The binder covers a largely helical face of an RNA polymerase sigma-70 region 2 domain-containing protein. Nonpolar and aromatic side chains form the middle of this surface, and charged groups, mostly acidic, line its edges.

Target sequence: MAHHVKNKDLREEIIICKEQDKLTDKALDMFMVMAEKFSNKLTYVYPEDKEDCISFAVMDCYQYWRGYDPEKSQNAFAYYTQIIKNGFAKGWRRLYGNMPKSSKISISQHSIYNL

Starting binder, a 63-residue miniprotein: MDIKKVIRVLSDTKDYFKKKDPGKPPSKITIEDVLEFYRAMGIPESDLSKRDIKMLQILLKMQ

Predicted structure:
């Protein structure tokens, strides 16, 4: 069961994707796993809000995946995690940005998971 | 799950039009192009739910 995405596996898969200029199913699955794991760090008003944020994060990965340069950095995991974080921030702001508690989401600031 | 299907559909549509209309940039693919791809493959348009179409439209705007 693949419940973690290892940097080495991600980096190697992105190299394959770049060689063919197309995301593989395996890379897309890795993005899904990373987004799902990140989603568990936040609290949502409705269950469907979690799925919306995951979708935005994975859409961002699909849009910008070519931006990682394996020649310049060995840390693919950090690169795609940042894309995922930005996608969740956009999604969370779209969902809750007009609420009284509409401050920018911060895992350490809004999550009981840090206490 | 739903987003993986949507991304696959868009990716396959881009591959289809790369062969059929090489002058069309992949960033210019529209929802009508996705539906044309479906018709060409013999897949009924009802295979795409309203949510799938909404997600496709969001994804197409991000291009």
């Amino acid at each position: 069961m693949a419940h973690h995405v290892k940097n080495k596996d991600l980096r190697e898969e992105i190299i394959i994707c770049k060689e063919q200029d197309k995301l593989t199913d395996k890379a897309l699955d890795m993005f899904m796993v990373m987004a799902e794991k990140f989603s568990n760090k936040l609290t949502y008003v409705y269950p469907e809000d979690k799925e919306d944020c995951i979708s935005f994060a994975v859409m961002d990965c699909y849009q910008y995946w070519r931006g990682y340069d394996p020649e310049k950095s060995q840390n693919a995991f950090a690169y795609y995690t940042q894309i995922i974080k930005n996608g969740f921030a956009k999604g969370w702001r779209r969902l809750y940005g007009n609420m009284p508690k509409s401050s920018k989401i911060s895992i350490s600031q809004h999550s009981i998971y840090n206490l | 799950m739903d987003i993986k299907k949507v991304i696959r559909v868009l990716s396959d549509t881009k591959d289809y039009f790369k062969k059929k209309d090489p002058g069309k940039p992949p960033s210019k693919i529209t929802i009508e192009d996705v539906l044309e791809f479906y018709r060409a493959m013999g897949i009924p348009e009802s295979d795409l739910s309203k949510r799938d179409i909404k997600m496709l439209q969001i994804l197409l705007k991000m291009q």

The binder's first helix lays Ile3 and Ile7 across the target's Leu28, Met32, Ser55, Val58, Met59 and Tyr62, while its third helix gathers around target Met59. All structures and changes in binding described here are computational predictions, unconfirmed by measurement. Each variant is compared with the parent sequence, the best design up to that point.

## Variant 1: Met62Leu

With Met62Leu, the modelled complex seems more loosely bound. Binder Met62, on the third helix, rests against target Met59 and Asp60 and forms a backbone hydrogen bond with target Gln63. Leucine keeps that bond and the Met59 contact but loses Asp60, probably because its shorter, branched side chain lacks methionine's reach.

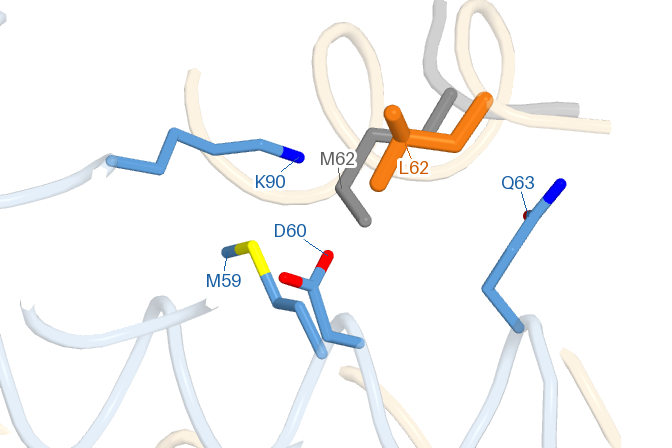
Met62Leu near target Met59, Asp60 and Gln63, with the old side chain in gray, the new one in orange and target residues in blue. These views use one predicted model apiece and draw its polar contacts as dashes; the discussion ignores those that don't recur across predictions.

## Variant 2: Lys4Gly/Arg8Tyr/Lys14His/Leu59Arg

Once Lys4Gly/Arg8Tyr/Lys14His/Leu59Arg is in the sequence, predicted affinity is much lower. In the parent, binder Lys4 and Arg8 form salt bridges with target Asp29 and Asp25, Lys14 hydrogen-bonds to target Tyr62, and Leu59 lies against target Met59 and Tyr62. The variant cannot be placed reliably on the target. Removing charged partners and bringing a charge into a nonpolar patch could both be costly, but their effects cannot be separated.

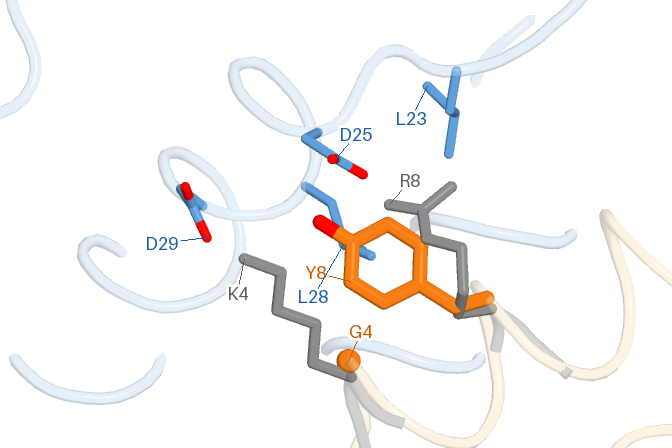
Arg8Tyr and Lys4Gly, laid onto the parent's pose, near target Leu23, Asp25, Leu28 and Asp29.

## Variant 3: Lys4Tyr

Between Lys4Tyr and the parent, the predicted advantage in binding goes to the parent by a wide margin. Binder Lys4, on the first helix, touches target Leu28 while its charged tip pairs with Asp29. With tyrosine, no dependable binding arrangement emerges. A rigid, neutral ring cannot form the salt bridge, which suggests that this edge calls for a flexible positive side chain.

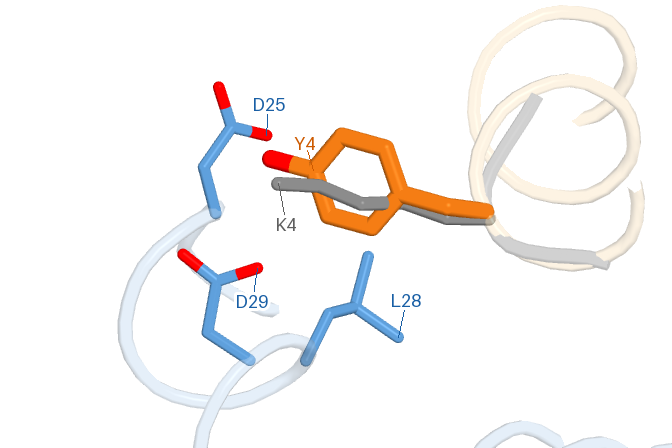
Lys4Tyr beside target Asp25, Leu28 and Asp29.

## Variant 4: Met55Ile

Against the parent, Met55Ile is predicted to make a poorer binder. Binder Met55 extends from the third helix to target Met59, which isoleucine only grazes. Isoleucine is nonpolar too, but its bulk sits close to the backbone, apparently too far from the target.

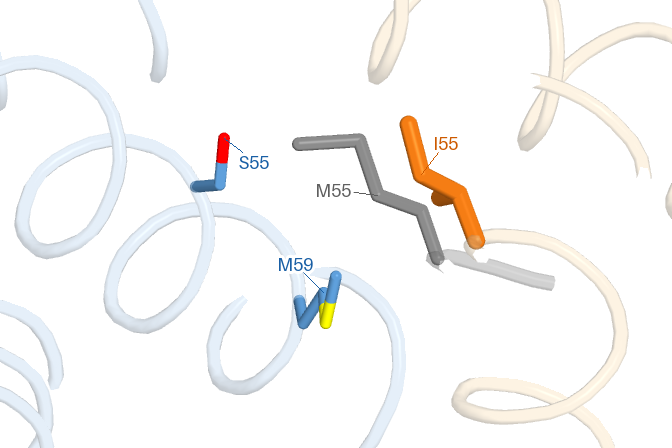
Met55Ile with target Ser55 and Met59.

## Variant 5: Met62Ile

The computed complex appears less tightly bound with Met62Ile. The backbone hydrogen bond to target Gln63 survives, but the side-chain contacts with target Met59 and Asp60 both disappear. As with leucine, a branched replacement seems unable to cover the surface that methionine reaches.

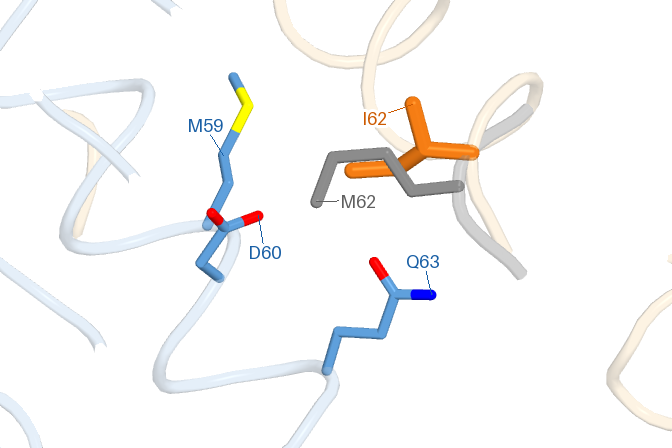
Met62Ile with target Met59, Asp60 and Gln63.

## Variant 6: Ile7Ser

With Ile7Ser in place, affinity is expected to fall sharply. Binder Ile7 sits in the middle of the interface, among target Leu28, Val58 and Tyr62. The serine variant has no well-defined position on the target. A small polar side chain presumably leaves this hydrophobic hollow unfilled.

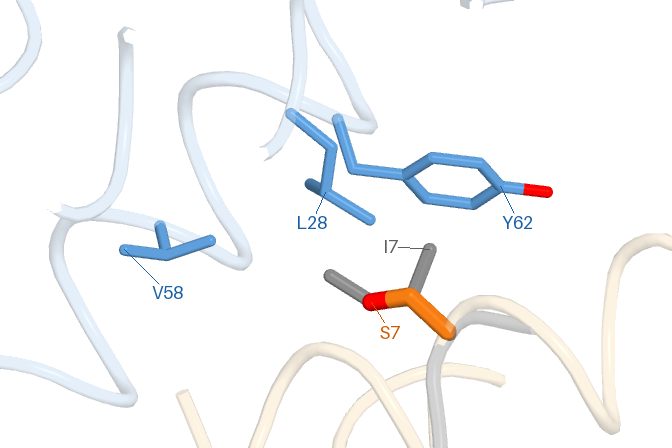
Ile7Ser, laid onto the parent's pose, with target Leu28, Val58 and Tyr62.

## Variant 7: Leu59Ile

Comparing Leu59Ile with the parent, predicted binding favors the parent. Both side chains meet target Met59 and Tyr62, so the contacts do not explain the difference. Isoleucine's earlier branch point may fit less closely or suit the third helix less well.

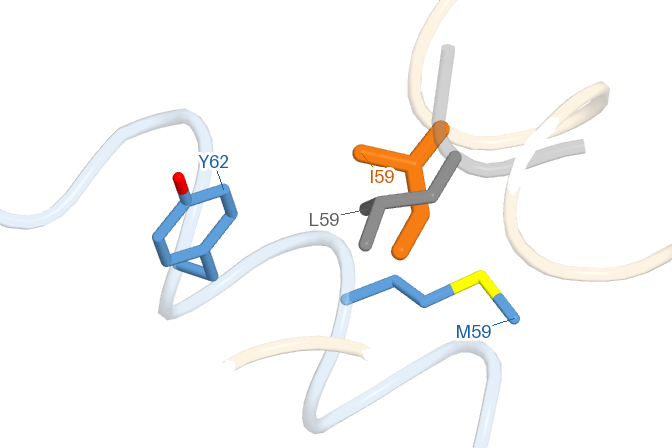
Leu59Ile against target Met59 and Tyr62.

## Variant 8: Met55Tyr

Relative to the parent, Met55Tyr is predicted to give a better binder. Where methionine meets only target Met59, tyrosine keeps that contact, also lies against target Ser55 and hydrogen-bonds to Asp52. A long aromatic side chain with a polar tip seems well suited to this boundary between nonpolar and acidic surface, where the compact isoleucine falls short. This variant becomes the parent sequence.

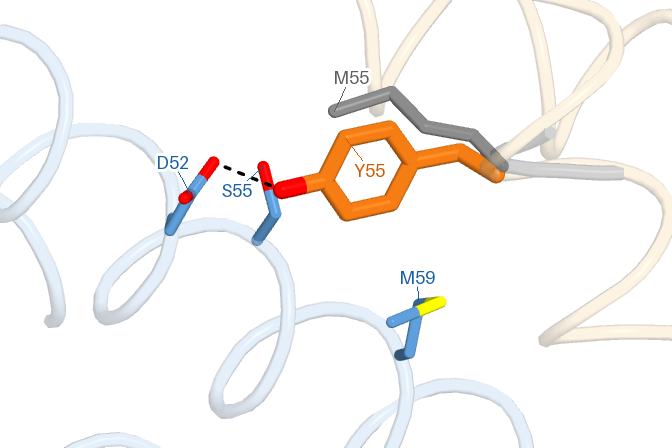
Met55Tyr with target Asp52, Ser55 and Met59.

## Variant 9: Lys4Tyr/Ile7Leu/Ile58Ser/Leu59Gln

With Lys4Tyr/Ile7Leu/Ile58Ser/Leu59Gln, the modelled complex seems far more loosely bound, and its geometry is uncertain. The mutations remove the charge that pairs with target Asp29 and reshape the central side chain at binder position 7. They also put polar groups where binder Ile58 meets target Phe56 and Met59, and where Leu59 meets target Met59 and Tyr62. Lys4Tyr alone is very damaging in the earlier parent, so little can be concluded about the others.

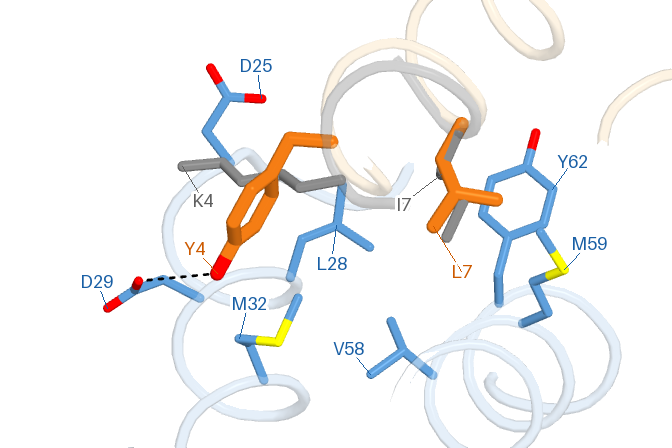
Ile7Leu and Lys4Tyr with target Leu28, Asp29, Val58, Tyr62 and neighboring residues.

## Variant 10: Ile3Trp/Ile7Leu/Ile58Arg/Leu59Phe

Once Ile3Trp/Ile7Leu/Ile58Arg/Leu59Phe is introduced, computed affinity is lower. The binder shifts on the target. Trp3 keeps target Met32 and Val58 and gains Leu28, but loses Ser55 and Met59. Leu7 retains target Tyr62 while exchanging Leu28 and Val58 for Met59. Arg58 leaves target Phe56 and Met59 for Glu51, Ser55 and a salt bridge with Asp52, and Phe59 trades target Tyr62 for Ser55.

Elsewhere, binder Lys14, Asp15 and Arg51 lose their polar links. Binder Ser11 gains contact with target Tyr62, and Arg8 hydrogen-bonds to the backbone of target Leu23 but approaches the like charge of Lys22. The altered core seems to pull the rim out of register, though no single mutation can be blamed.

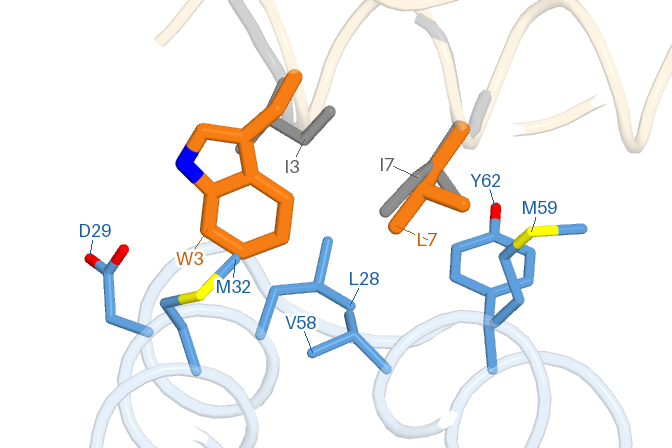
Ile3Trp and Ile7Leu, with the parent laid onto the new pose, near target Leu28, Met32, Val58, Met59 and Tyr62.

## Variant 11: Thr30Ser

Thr30Ser and the parent are roughly tied in predicted binding. This binder loop position makes no lasting contact with the target as either residue, so losing a methyl group plausibly matters little. The parent keeps Thr30.

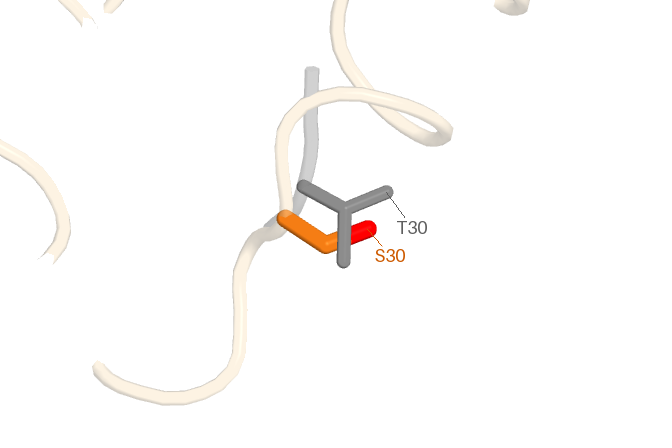
Thr30Ser, with no target residue close enough to be drawn.

## Variant 12: Lys54Glu

Against the parent, Lys54Glu is expected to yield a stronger binder. Neither residue at this third-helix position holds a steady contact with the target in this comparison, so direct contacts offer no explanation. The charge reversal might improve longer-range electrostatics or ease repulsion among the binder's many lysines. Glu54 is carried forward into the new parent.

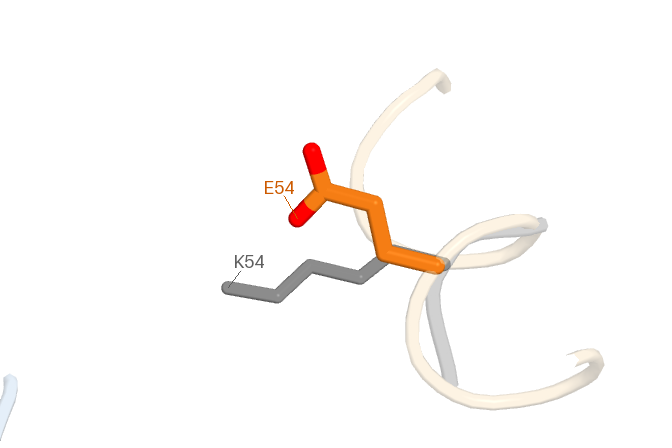
Lys54Glu, with no target residue near enough to be shown.

## Variant 13: Ile7Trp

With Ile7Trp, the predicted complex appears much more weakly held. No trustworthy placement is found when tryptophan replaces the binder isoleucine nestled among target Leu28, Val58 and Tyr62. The indole ring is probably too large. Taken with the serine variant, this points to a site that selects for size as well as hydrophobicity.

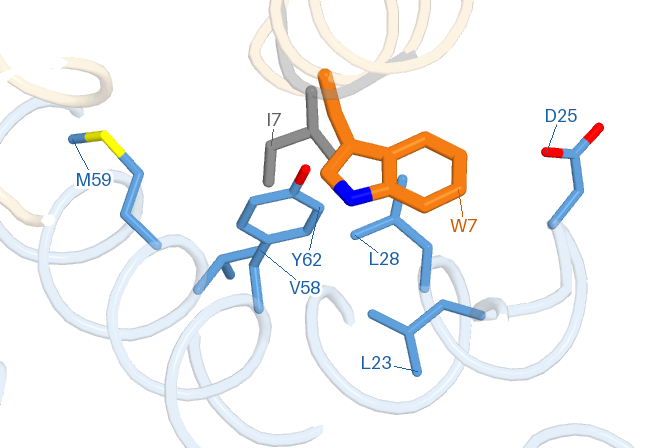
Ile7Trp with target Leu28, Val58, Tyr62 and surrounding residues.

## Variant 14: Lys14Tyr

Once Lys14Tyr is in the sequence, affinity is predicted to drop. Binder Lys14, on the first helix, hydrogen-bonds to target Tyr62, whereas the new ring only brushes it. A hydrogen bond appears between binder Gln63 and target Gln63, but evidently does not compensate. Lysine's flexibility may be what lets its polar tip find the partner.

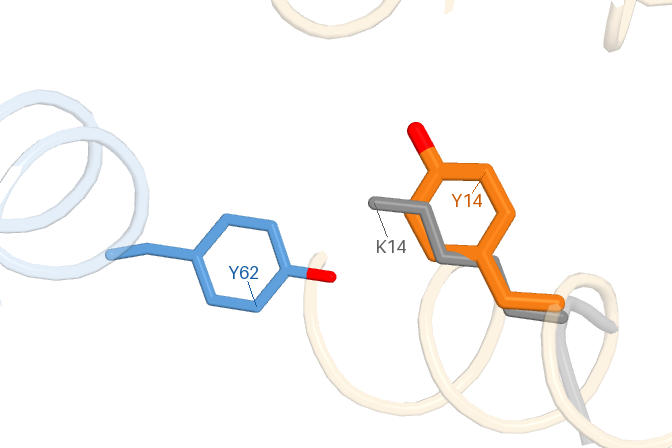
Lys14Tyr beside target Tyr62.

## Variant 15: Asp15Leu

Set against Asp15Leu, the parent has a large advantage in computed binding. Binder Asp15 forms a salt bridge with Lys22 in a target loop. Leucine still touches that lysine but offers no countercharge. The size of the loss suggests that this peripheral ion pair helps anchor the first helix.

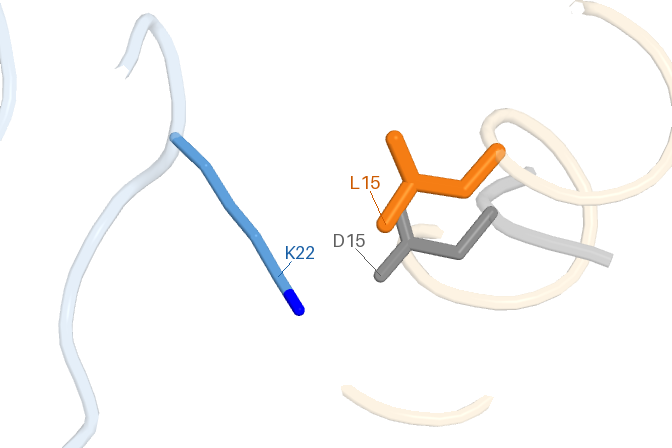
Asp15Leu beside target Lys22.

## Variant 16: Lys24Leu/Arg51Lys/Tyr55Phe/Met62Gln

Compared with the parent, Lys24Leu/Arg51Lys/Tyr55Phe/Met62Gln is predicted to leave a weaker binder. Binder loop position 24 stays clear of the target, and Lys51 preserves arginine's salt bridge with target Asp52. Phe55 touches target Asp52, Ser55, Phe56 and Met59 but lacks the hydroxyl that bonds to Asp52. Gln62 keeps the backbone hydrogen bond to target Gln63 while losing methionine's packing against Met59, Asp60 and Gln63. The losses at binder positions 55 and 62 are plausible causes, but neither is isolated.

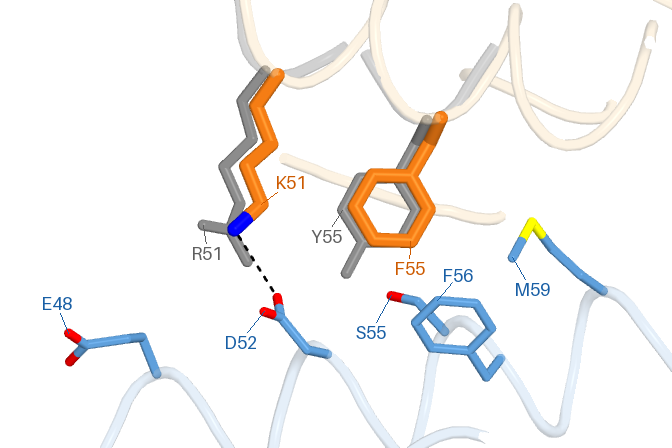
Tyr55Phe and Arg51Lys with target Glu48, Asp52, Ser55, Phe56 and Met59.

## Variant 17: Lys28Glu/Ile31Tyr/Phe37Tyr/Arg51Lys

With Lys28Glu/Ile31Tyr/Phe37Tyr/Arg51Lys, the modelled complex seems more tightly bound. Binder position 28, in a loop, and positions 31 and 37, on the second helix, have no persistent target contacts before or after. Lys51 maintains the salt bridge with target Asp52, and binder Lys4 slips away from target Leu28. These contacts do not account for the gain, which might arise from the binder's own fold or charge. All four mutations pass together into the new parent.

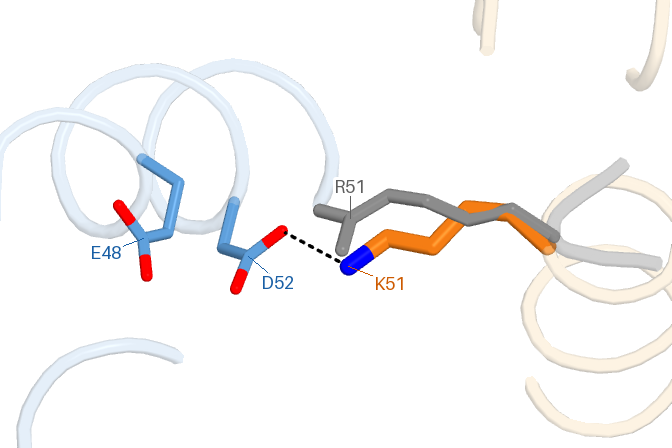
Arg51Lys with target Glu48 and Asp52.

## Variant 18: Leu60Ile

With Leu60Ile in the sequence, expected affinity is essentially unchanged. Neither side chain at this third-helix position engages the target consistently. Binder Lys4 regains contact with target Leu28, to no evident benefit, and the parent keeps Leu60.

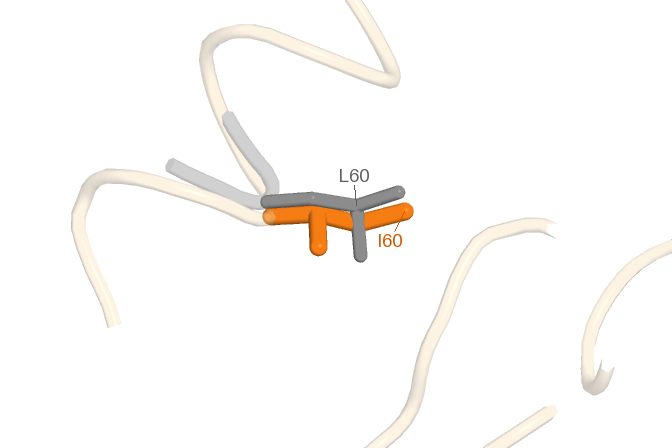
Leu60Ile, with no target residue close enough to appear.

## The resulting design

The best design overall is variant 17, which carries Lys28Glu/Ile31Tyr/Phe37Tyr/Arg51Lys/Lys54Glu/Met55Tyr and is predicted to bind far better than the starting sequence.

Final binder sequence: MDIKKVIRVLSDTKDYFKKKDPGKPPSEITYEDVLEYYRAMGIPESDLSKKDIEYLQILLKMQ

Its interface is modelled with confidence. In this complex, binder Glu54 forms a salt bridge with target Arg94, a pairing not evident when the mutation first appears but a possible reason for its benefit.

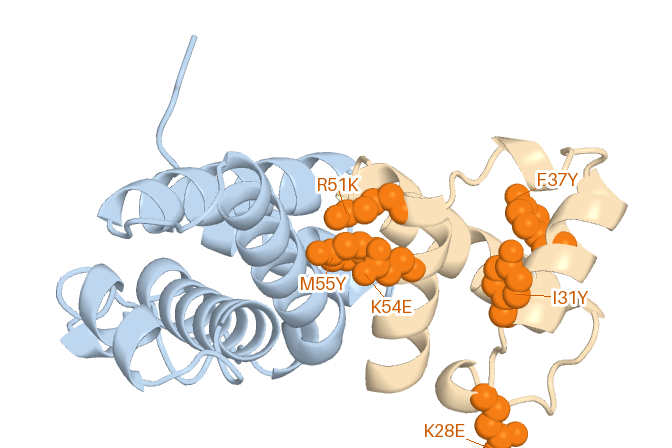
The whole final complex, with the target in pale blue, the binder in pale orange and side chains that differ from the start as orange spheres.

## What the predictions favor

At the center, the predictions favor closely fitted nonpolar side chains. Binder Ile7 suits the hollow formed by target Leu28, Val58 and Tyr62, while Ile3, Ile58, Leu59 and Met62 surround target Met59. Binder position 55 does best with tyrosine, which combines packing with a hydrogen bond to target Asp52, and position 62 with long, unbranched methionine.

At the rim, they favor complementary charges: binder Lys4 opposite target Asp29 and Asp15 opposite Lys22, along with a flexible hydrogen-bond donor at position 14 for target Tyr62. The pairings of binder Arg8 with target Asp25, Lys51 with Asp52 and Glu54 with Arg94 complete the pattern, though their individual worth is less certain.

The changes to avoid, by these predictions, are a very small or very large residue at binder position 7, isoleucine at 55, 59 or 62, leucine at 62, and neutral, bulky replacements for the charged residues at 4, 14 and 15.